Side-chain choices in an antibody Fv designed against a DUF3572 protein

The target is a DUF3572 domain-containing protein from Alphaproteobacteria: MNKRENAETLALQALGWLLGQEELLPQFLGATGAAPGDLPTLAAEAEFLGAVLDFLLTDDSMVMGFCDAQGLRYEVPMQARLLLPGGAGPHWT

The starting binder is an antibody Fv with these heavy and light variable domains: VH: QVQLVQSGAEVKKPGASVKVSCKASGYTFTSYRIHWVRQAPGQGLEWMGYIFINIRIAKYHQNFKDRVTMTRDTSISTAYMELSRLRSDDTAVYYCARPGDDLGSFGSLQYWGQGTTVTVSS VL: DIVMSQSPSSLSASVGDRVTITCKSSQSLYVSLVNKNYLAWYQQKPGKSPKLLIYWASNRASGVPDRFSGSGSGTDFTLTISSLQPEDFATYYCQQNYEGSTFGQGTKLEIK

In silico complex, binder last:
């Protein structure tokens, strides 16, 4: 898989991890504005996968929790974010 | 105070297109989806779709997906809904709306524009 | 699509009456992981934009009088007005927010 496909796969893994996090999921849905039933179709959009990583990256404890669960180095989610749409541009608040 | 101010009434002929604007103020425009809902005279509310402002993704109801385009211009905090190939049964009031502020702002539409009347007649 | 069915389509009641309106969805709107039902209720008066009354099936929106309450879970939901006031003349809609969105067909409430 190319680097972009690897970043998309990582973002999908992050989404799956967030779906299992009872306290984080409402925060994620609120921050992204995603309806829960729309997540399967949104997950096919690279722009949305970028938003998933943006949410994860707002809190170091989320990054550490996800990376520890997946056996990843802590810089990996940020590296993946840079490869997805909007990664090199301004971030909106 | 959150405000959504829509463009004025439109009269169109069948086959034309209409583009309704929705100017937002009083909040960070990029932080919330904008939904579009219409209502034909004497009829119920009909959800048309929403657009994510920050990531330019829109989701459309299947009844409109071939004719509707939702866009936005973040430099002027304005969302747009364009409906093409208009028919007489597209005569309706068109609303833009935004979810509420709290963690549950998942699609429960707290803030509504004043509505834009679009009349399609030959 | 998730279909939303309201009952009744219209009703008349007197000031002070207790009124119930029901809404049934074609699929469950309950998400166990967050313990929420993705169901909202709206009031619309003639010539006005809709007003959010209830979100998450049972939570009153800000500024909504406590005579309005929502209940139910899964596929069956109820809006209750405990003591009808003259200003409650309106049409009421339920809305699912689980997948896209869908409104019920509306319930017109007339007050004598």
């Amino acid at each position: 898989m190319n680097k972009r496909e690897n970043a998309e796969t990582l973002a999908l893994q992050a989404l799956g991890w967030l779906l299992g996090q009872e306290e984080l999921l409402p925060q994620f849905l609120g921050a992204t504005g995603a309806a829960p039933g729309d997540l399967p179709t949104l997950a096919a959009e690279a722009e949305f996968l970028g938003a998933v990583l943006d949410f994860l990256l707002t809190d170091d404890s989320m990054v550490m929790g996800f990376c520890d669960a997946q056996g990843l180095r802590y810089e990996v989610p940020m590296q993946a974010r840079l490869l997805l749409p909007g990664g090199a541009g301004p971030h909106w608040t | 105070q959150v405000q959504l101010v829509q463009s004025g009434a439109e009269v169109k002929k069948p086959g034309a297109s209409v583009k309704v604007s929705c100017k937002a103020s009083g909040y960070t425009f990029t932080s919330y989806r904008i939904h579009w809902v219409r209502q034909a005279p004497g009829q119920g509310l009909e959800w048309m779709g929403y657009i994510f402002i920050n990531i330019r993704i829109a989701k459309y109801h299947q009844n409109f997906k071939d004719r509707v385009t939702m866009t936005r211009d973040t430099s002027i905090s304005t969302a747009y809904m364009e409906l093409s190939r208009l028919r007489s049964d597209d005569t309706a009031v068109y609303y833009c709306a935004r979810p509420g502020d709290d963690l549950g702002s998942f699609g429960s539409l707290q803030y509504w524009g004043q509505g834009t009347t679009v009349t399609v007649s030959s | 699509d998730i279909v939303m069915s309201q009952s009744p389509s219209s009703l008349s009641a007197s000031v002070g009456d207790r009124v119930t309106i029901t809404c049934k969805s074609s699929q469950s709107l309950y998400v166990s992981l967050v313990n929420k039902n993705y169901l909202a209720w709206y009031q619309q008066k003639p010539g006005k934009s809709p007003k959010l009354l209830i979100y998450w099936a049972s939570n009153r929106a800000s500024g909504v009088p406590d005579r309005f309450s929502g209940s139910g879970s899964g596929t069956d939901f109820t809006l209750t007005i405990s003591s009808l006031q003259p200003e409650d003349f309106a049409t009421y809609y339920c809305q699912q927010n689980y997948e896209g969105s869908t409104f019920g067909q509306g319930t017109k409430l007339e007050i004598k």

Numbering is sequential along each chain, and binder residues are always marked heavy or light. Structures and outcomes are computed, not measured, with each mutation judged by how a prediction model scores the interface.

The site consists of helical segments and their connecting loops. At the start, light CDR1 covers target L25, P26 and P36, while light CDR3 meets target P36, G37 and D38. Heavy CDR1 reaches the target loop at G33, and heavy CDR2 extends from there across target D38, L42, E45, E47 and F48. Each mutant is built on and compared with the incumbent, the best design so far.

1. V to N at light position 34 is far inferior by the score. In the incumbent, this valine rests against target L25 and P26. A polar amide probably suits that nonpolar patch poorly, but the mutant cannot be placed reliably on the target, so its contacts are unknown.

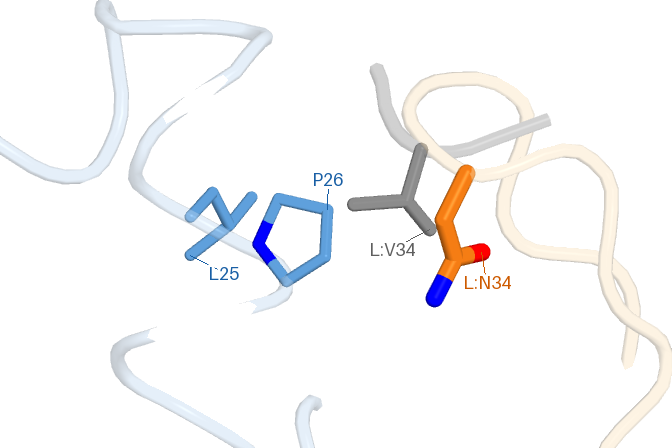
V to N at light position 34, with the old side chain gray, the new one orange, and target L25 and P26 blue. Throughout, dashed lines are the polar contacts of just the one model drawn; the discussion ignores those that don't recur across predictions.

2. The next mutant pairs Y to N at heavy position 50 with Y to W at light position 38, and it is inferior by the score. Heavy Y50 hydrogen-bonds to target D38, and light Y38 lies against target P36. Lost reach or added bulk could be responsible, but the predicted complex is too uncertain to show either.

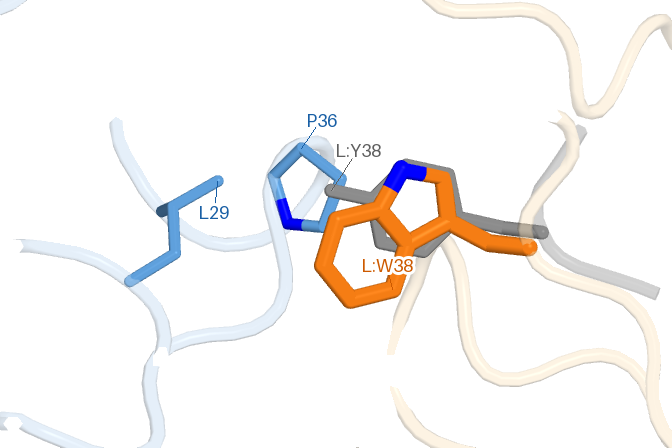
Y to W at light position 38, beside target L29 and P36.

3. R to N at heavy position 33 is far superior by the score and gives a new incumbent. The arginine touches target G33 and hydrogen-bonds to its backbone, whereas asparagine bonds to the backbones of both T32 and G33. Nearby, heavy Y50 gains a bond to the backbone of target A35, and heavy F52 exchanges target G33 for T32 and F48, although heavy I57 loses target F48. The short, neutral amide appears to fit this exposed backbone better than a long, charged side chain.

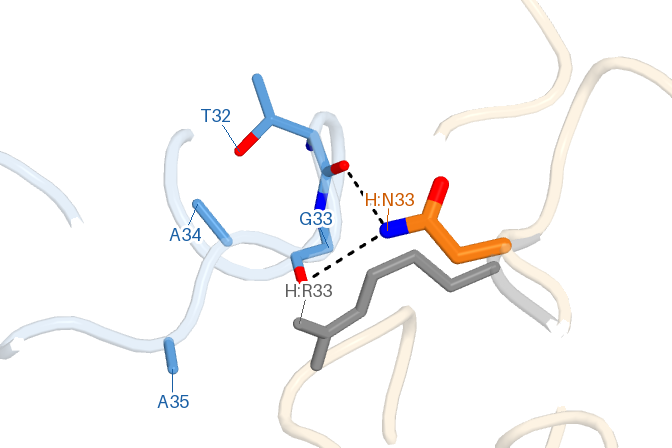
R to N at heavy position 33, with target T32, G33, A34 and A35.

4. Combining N to D at heavy position 33 with K to H at heavy position 59 gives a mutant that is inferior by the score. Aspartate, lacking the amide's donor group, touches target G33 but loses both hydrogen bonds. Histidine replaces the lysine's salt bridge to target D38 with a hydrogen bond, and touches target T41 without bonding to it. Either mutation could account for the decline.

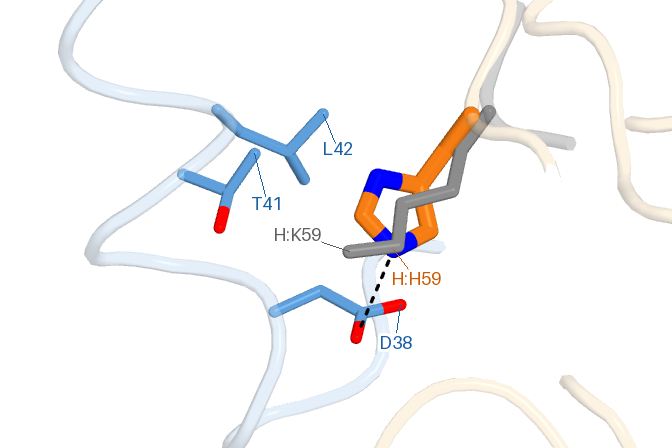
K to H at heavy position 59, with target D38, T41 and L42.

5. L to I at light position 33 leaves the score about level, and the leucine stays. Leucine contacts target L25, while its isomer also reaches G20 and E22. Touching more of the target brings no evident advantage here.

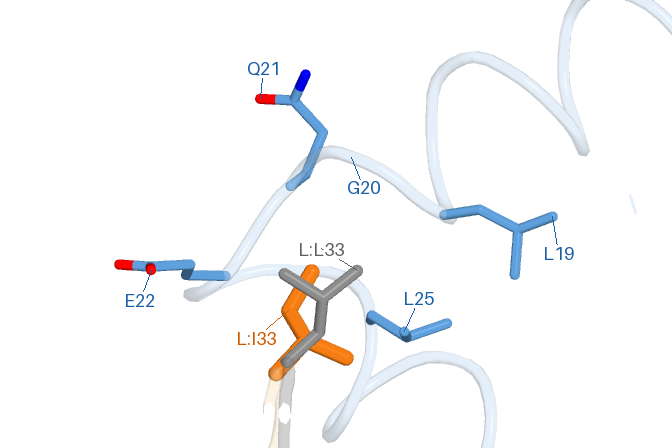
L to I at light position 33, near target L19, G20, E22 and L25.

6. With I to L at heavy position 57 and V to Y at light position 31, the mutant is superior by the score, and both mutations are carried forward. Heavy L57 keeps target E45 and trades E47 for F48. Light Y31 keeps target P36 and adds L29, plausibly because a ring spans more nonpolar surface than valine can. Elsewhere, heavy F106 gains target A34 and A35, while heavy I55 loses target F48. Neither mutation can be credited alone.

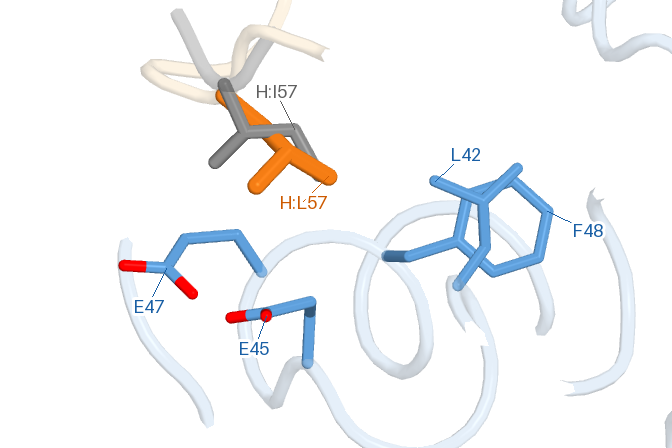
I to L at heavy position 57, with target L42, E45, E47 and F48.

7. D to Y at heavy position 102 is superior by the score, and this mutant becomes the incumbent. Neither residue makes a lasting contact with the target from this CDR3 position. Heavy K59, however, shifts its salt bridge from target D38 to E45 and settles against L42, while heavy F52 loses target A34. The benefit may be indirect, through loop shape or the removal of a negative charge, but the contacts do not establish a cause.

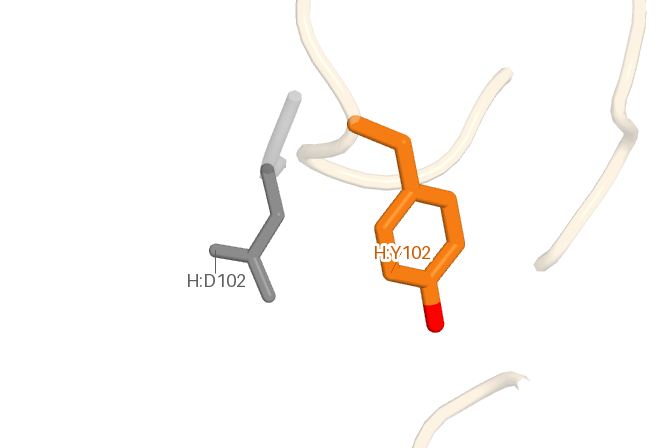
D to Y at heavy position 102, with no target residue near enough to draw.

8. I to D at heavy position 55 is inferior by the score. Isoleucine fits against target E47, F48 and A51, whereas aspartate only grazes E47 and A51. Heavy N33 and heavy F52 also lose their contacts with target T32. The carboxylate offers little nonpolar surface and may be repelled by target E47.

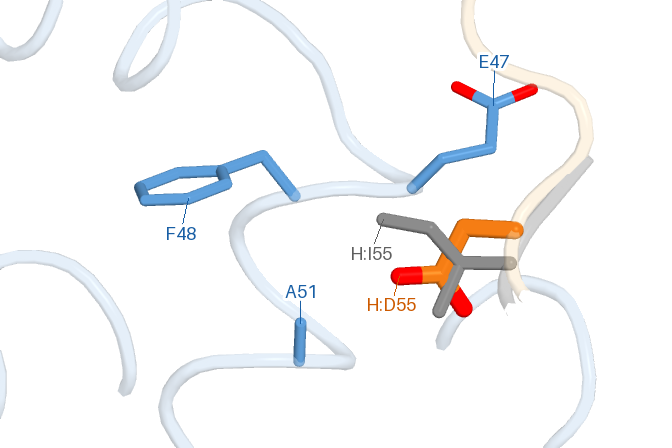
I to D at heavy position 55, facing target E47, F48 and A51.

9. By the score, I to L at heavy position 55 is comparable to the incumbent, which stands. Leucine retains only target A51 among the isoleucine's partners, and heavy F52 again loses target T32. Set beside the aspartate mutant, this suggests that nonpolar character matters more here than the exact contacts.

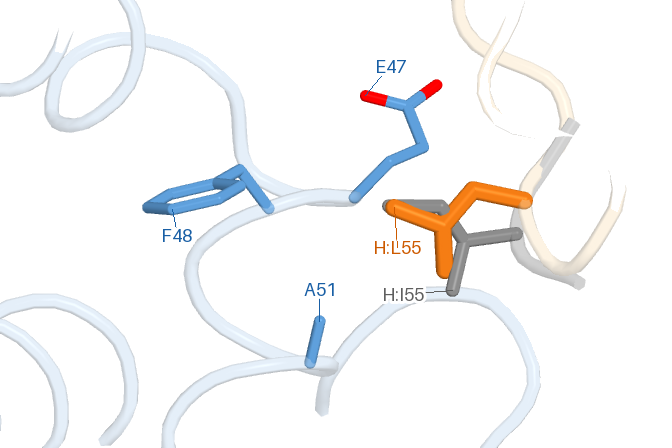
I to L at heavy position 55, facing target E47, F48 and A51.

10. L to I at light position 33, now made on the current incumbent, is inferior by the score. In this background leucine reaches target L19 as well as L25, and isoleucine keeps only L25. New contacts from heavy F52 to target A34 and light Y31 to target L25 do not compensate. A previously neutral exchange may be costly now because there is a contact with target L19 to lose.

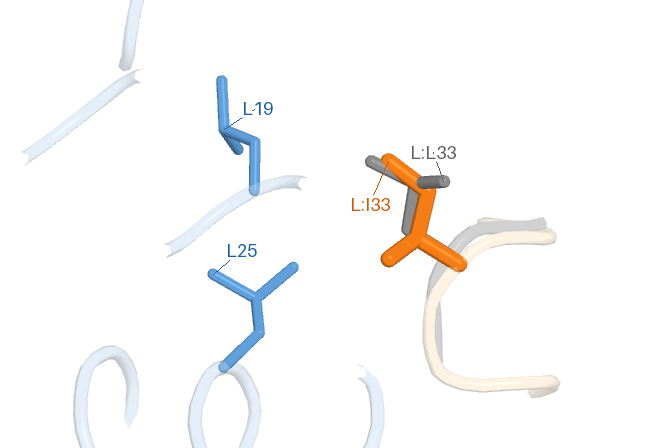
L to I at light position 33, with target L19 and L25.

11. Q to E at heavy position 110 leaves the score essentially unchanged and is not retained. Neither side chain engages the target consistently, which probably explains why the added charge matters so little.

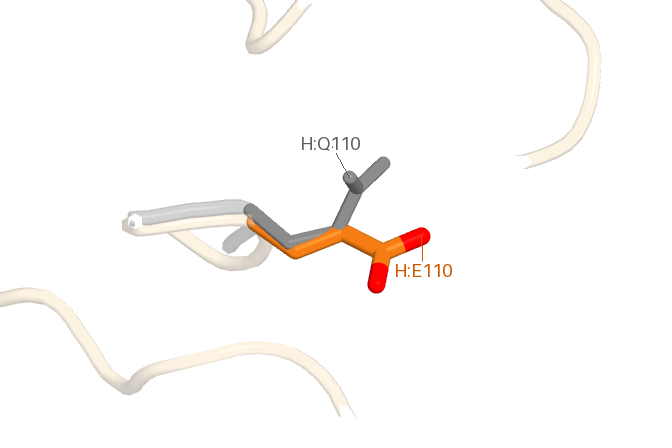
Q to E at heavy position 110, with no target residue close enough to show.

12. Together, N to S at heavy position 33 and V to I at light position 34 are inferior by the score. Serine loses the hydrogen bonds to target T32 and G33, while isoleucine preserves the valine's contacts with target L25 and P26. Heavy F106 gains target G33, but heavy K59 loses its salt bridge. The shorter serine is the likelier cause, although neither mutation is tested alone.

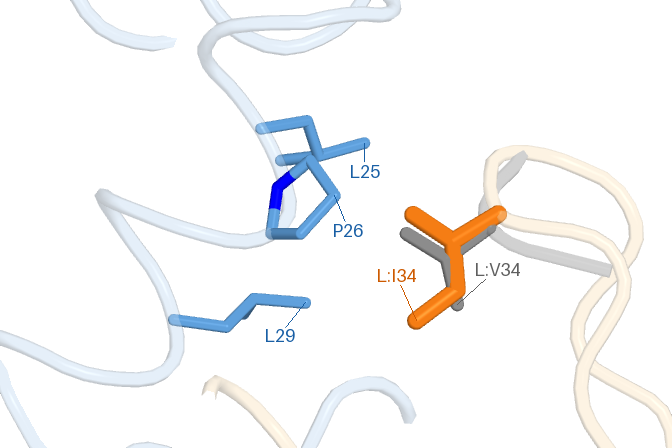
V to I at light position 34, beside target L25, P26 and L29.

13. Y to P at light position 98 yields a mutant far inferior by the score. The main-chain hydrogen bond to target G37 survives, but the tyrosine's packing against P36 and G37 disappears. Heavy N33 also loses its bond to target T32, and heavy K59 returns from target E45 to D38. Besides removing the aromatic ring, proline restricts the backbone and may alter how the Fv sits.

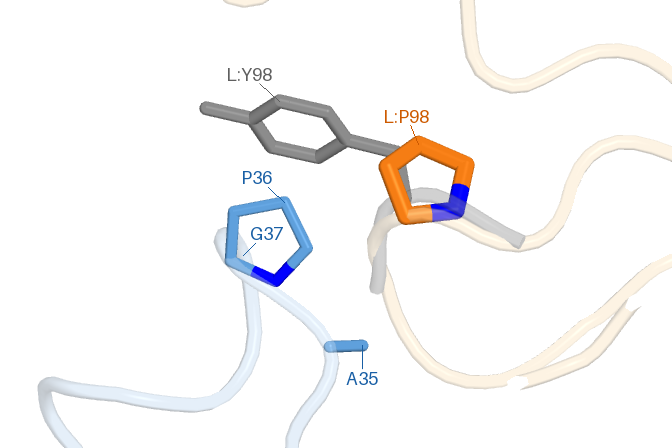
Y to P at light position 98, with target A35, P36 and G37.

14. E to H at light position 99 is on a par with the incumbent by the score, so the glutamate remains. Glutamate touches target G37 and brings its negative charge close to target D38. Histidine removes that pairing and hydrogen-bonds to both D38 and the G37 backbone. The contacts look more favorable and do not explain the level result.

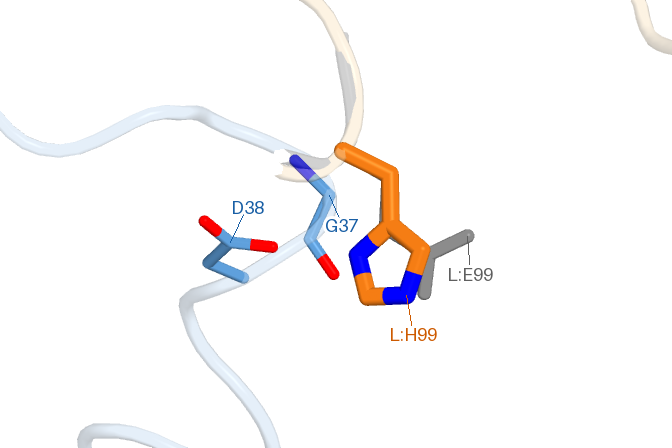
E to H at light position 99, beside target G37 and D38.

15. A mutant carrying L to N at heavy position 57 and Y to R at light position 98 is far inferior by the score. Asparagine contacts target E47 in place of E45, and arginine keeps only the main-chain bond to target G37. Heavy K59 loses target L42 and E45, among other shifts. Losing the tyrosine's packing probably contributes, but its share cannot be separated from that of the heavy mutation.

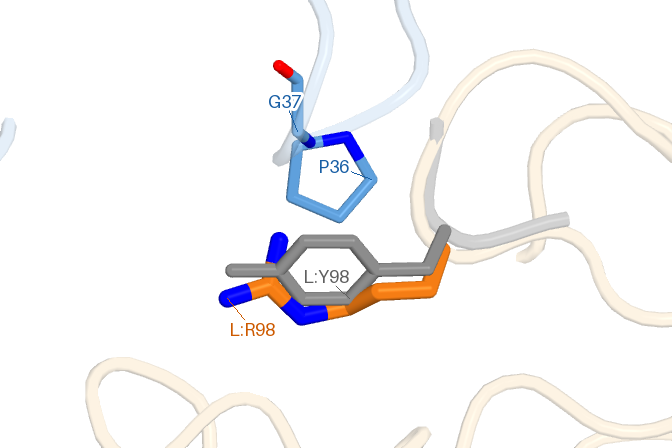
Y to R at light position 98, with target P36 and G37.

16. Y to S at light position 98 is inferior by the score. Once more the main-chain bond persists while the packing against target P36 and G37 is lost, and light L33 also loses target L19. Every replacement at this position keeps the bond, which points to the tyrosine ring as the missing ingredient.

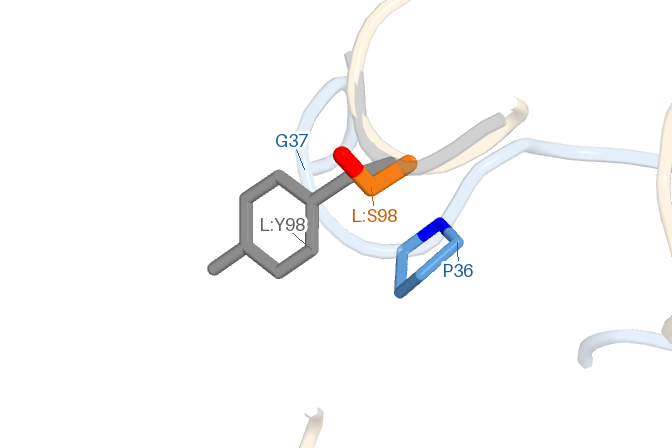
Y to S at light position 98, with target P36 and G37.

17. By the score, V to D at light position 34 is inferior to the incumbent. Aspartate gives up target L25 and P26 and merely brushes L29. Heavy Y50 gains a bond to target D38, but heavy K59 loses its salt bridge and heavy L103 leaves target G30. As with asparagine, a polar group seems ill suited to this nonpolar patch.

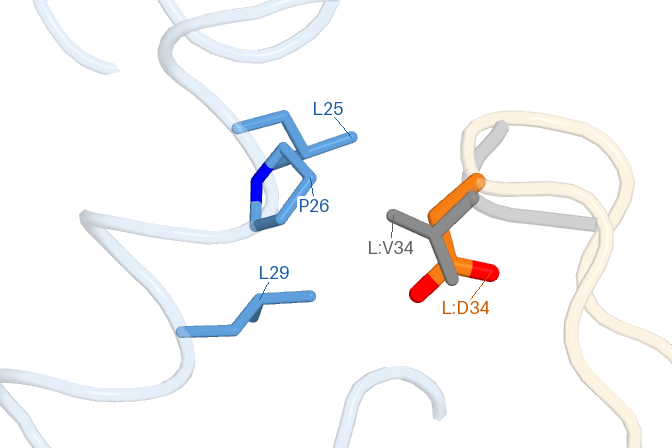
V to D at light position 34, beside target L25, P26 and L29.

18. G to S at heavy position 104, made with Y to W at light position 31, is far inferior by the score. Glycine skims target L29 and G30, whereas serine holds no consistent contact. Tryptophan adds target L19 and L25 to the tyrosine's L29 and P36, yet heavy L103 loses target G30 and heavy K59 loses target L42 and E45. Either larger residue might displace its neighbors, and the paired mutations leave the cause open.

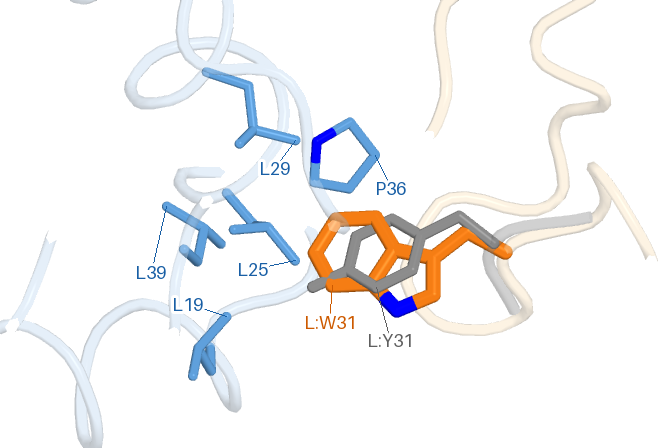
Y to W at light position 31, among target L19, L25, L29, P36 and L39.

The best design overall is mutant 7, which is far superior to the start by the score and has a confidently predicted interface. It carries R to N at heavy position 33, I to L at heavy position 57, D to Y at heavy position 102 and V to Y at light position 31.

Its sequence is: VH: QVQLVQSGAEVKKPGASVKVSCKASGYTFTSYNIHWVRQAPGQGLEWMGYIFINIRLAKYHQNFKDRVTMTRDTSISTAYMELSRLRSDDTAVYYCARPGDYLGSFGSLQYWGQGTTVTVSS VL: DIVMSQSPSSLSASVGDRVTITCKSSQSLYYSLVNKNYLAWYQQKPGKSPKLLIYWASNRASGVPDRFSGSGSGTDFTLTISSLQPEDFATYYCQQNYEGSTFGQGTKLEIK

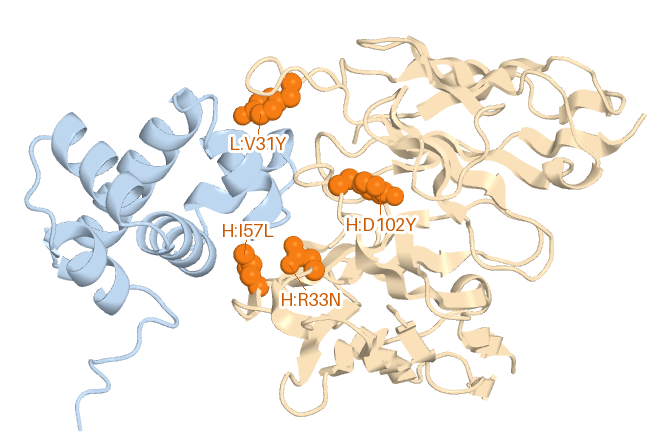
The final complex, with the target pale blue, the binder pale orange and side chains that differ from the start as orange spheres.

Against this target, the predictions favor nonpolar packing around a few well-placed polar contacts. On the heavy chain, they favor asparagine at position 33 to bond with the backbone of target T32 and G33, and isoleucine or leucine at position 55 beside target A51. Heavy F52 and heavy F106 supply aromatic packing in the model, and heavy K59 pairs with an acidic target residue, though none is varied alone. Heavy Y102 is preferred to aspartate without a steady contact, while heavy L57 and light Y31 are supported only as a pair.

On the light chain, the predictions favor tyrosine at position 98 over target P36 and G37, valine at position 34 against target L25 and P26, and leucine at position 33 reaching target L19. They disfavor small polar or acidic residues at light position 34, aspartate at heavy position 55, arginine at heavy position 33 and loss of the ring at light position 98. Additional contacts alone are no reason to expect tighter binding.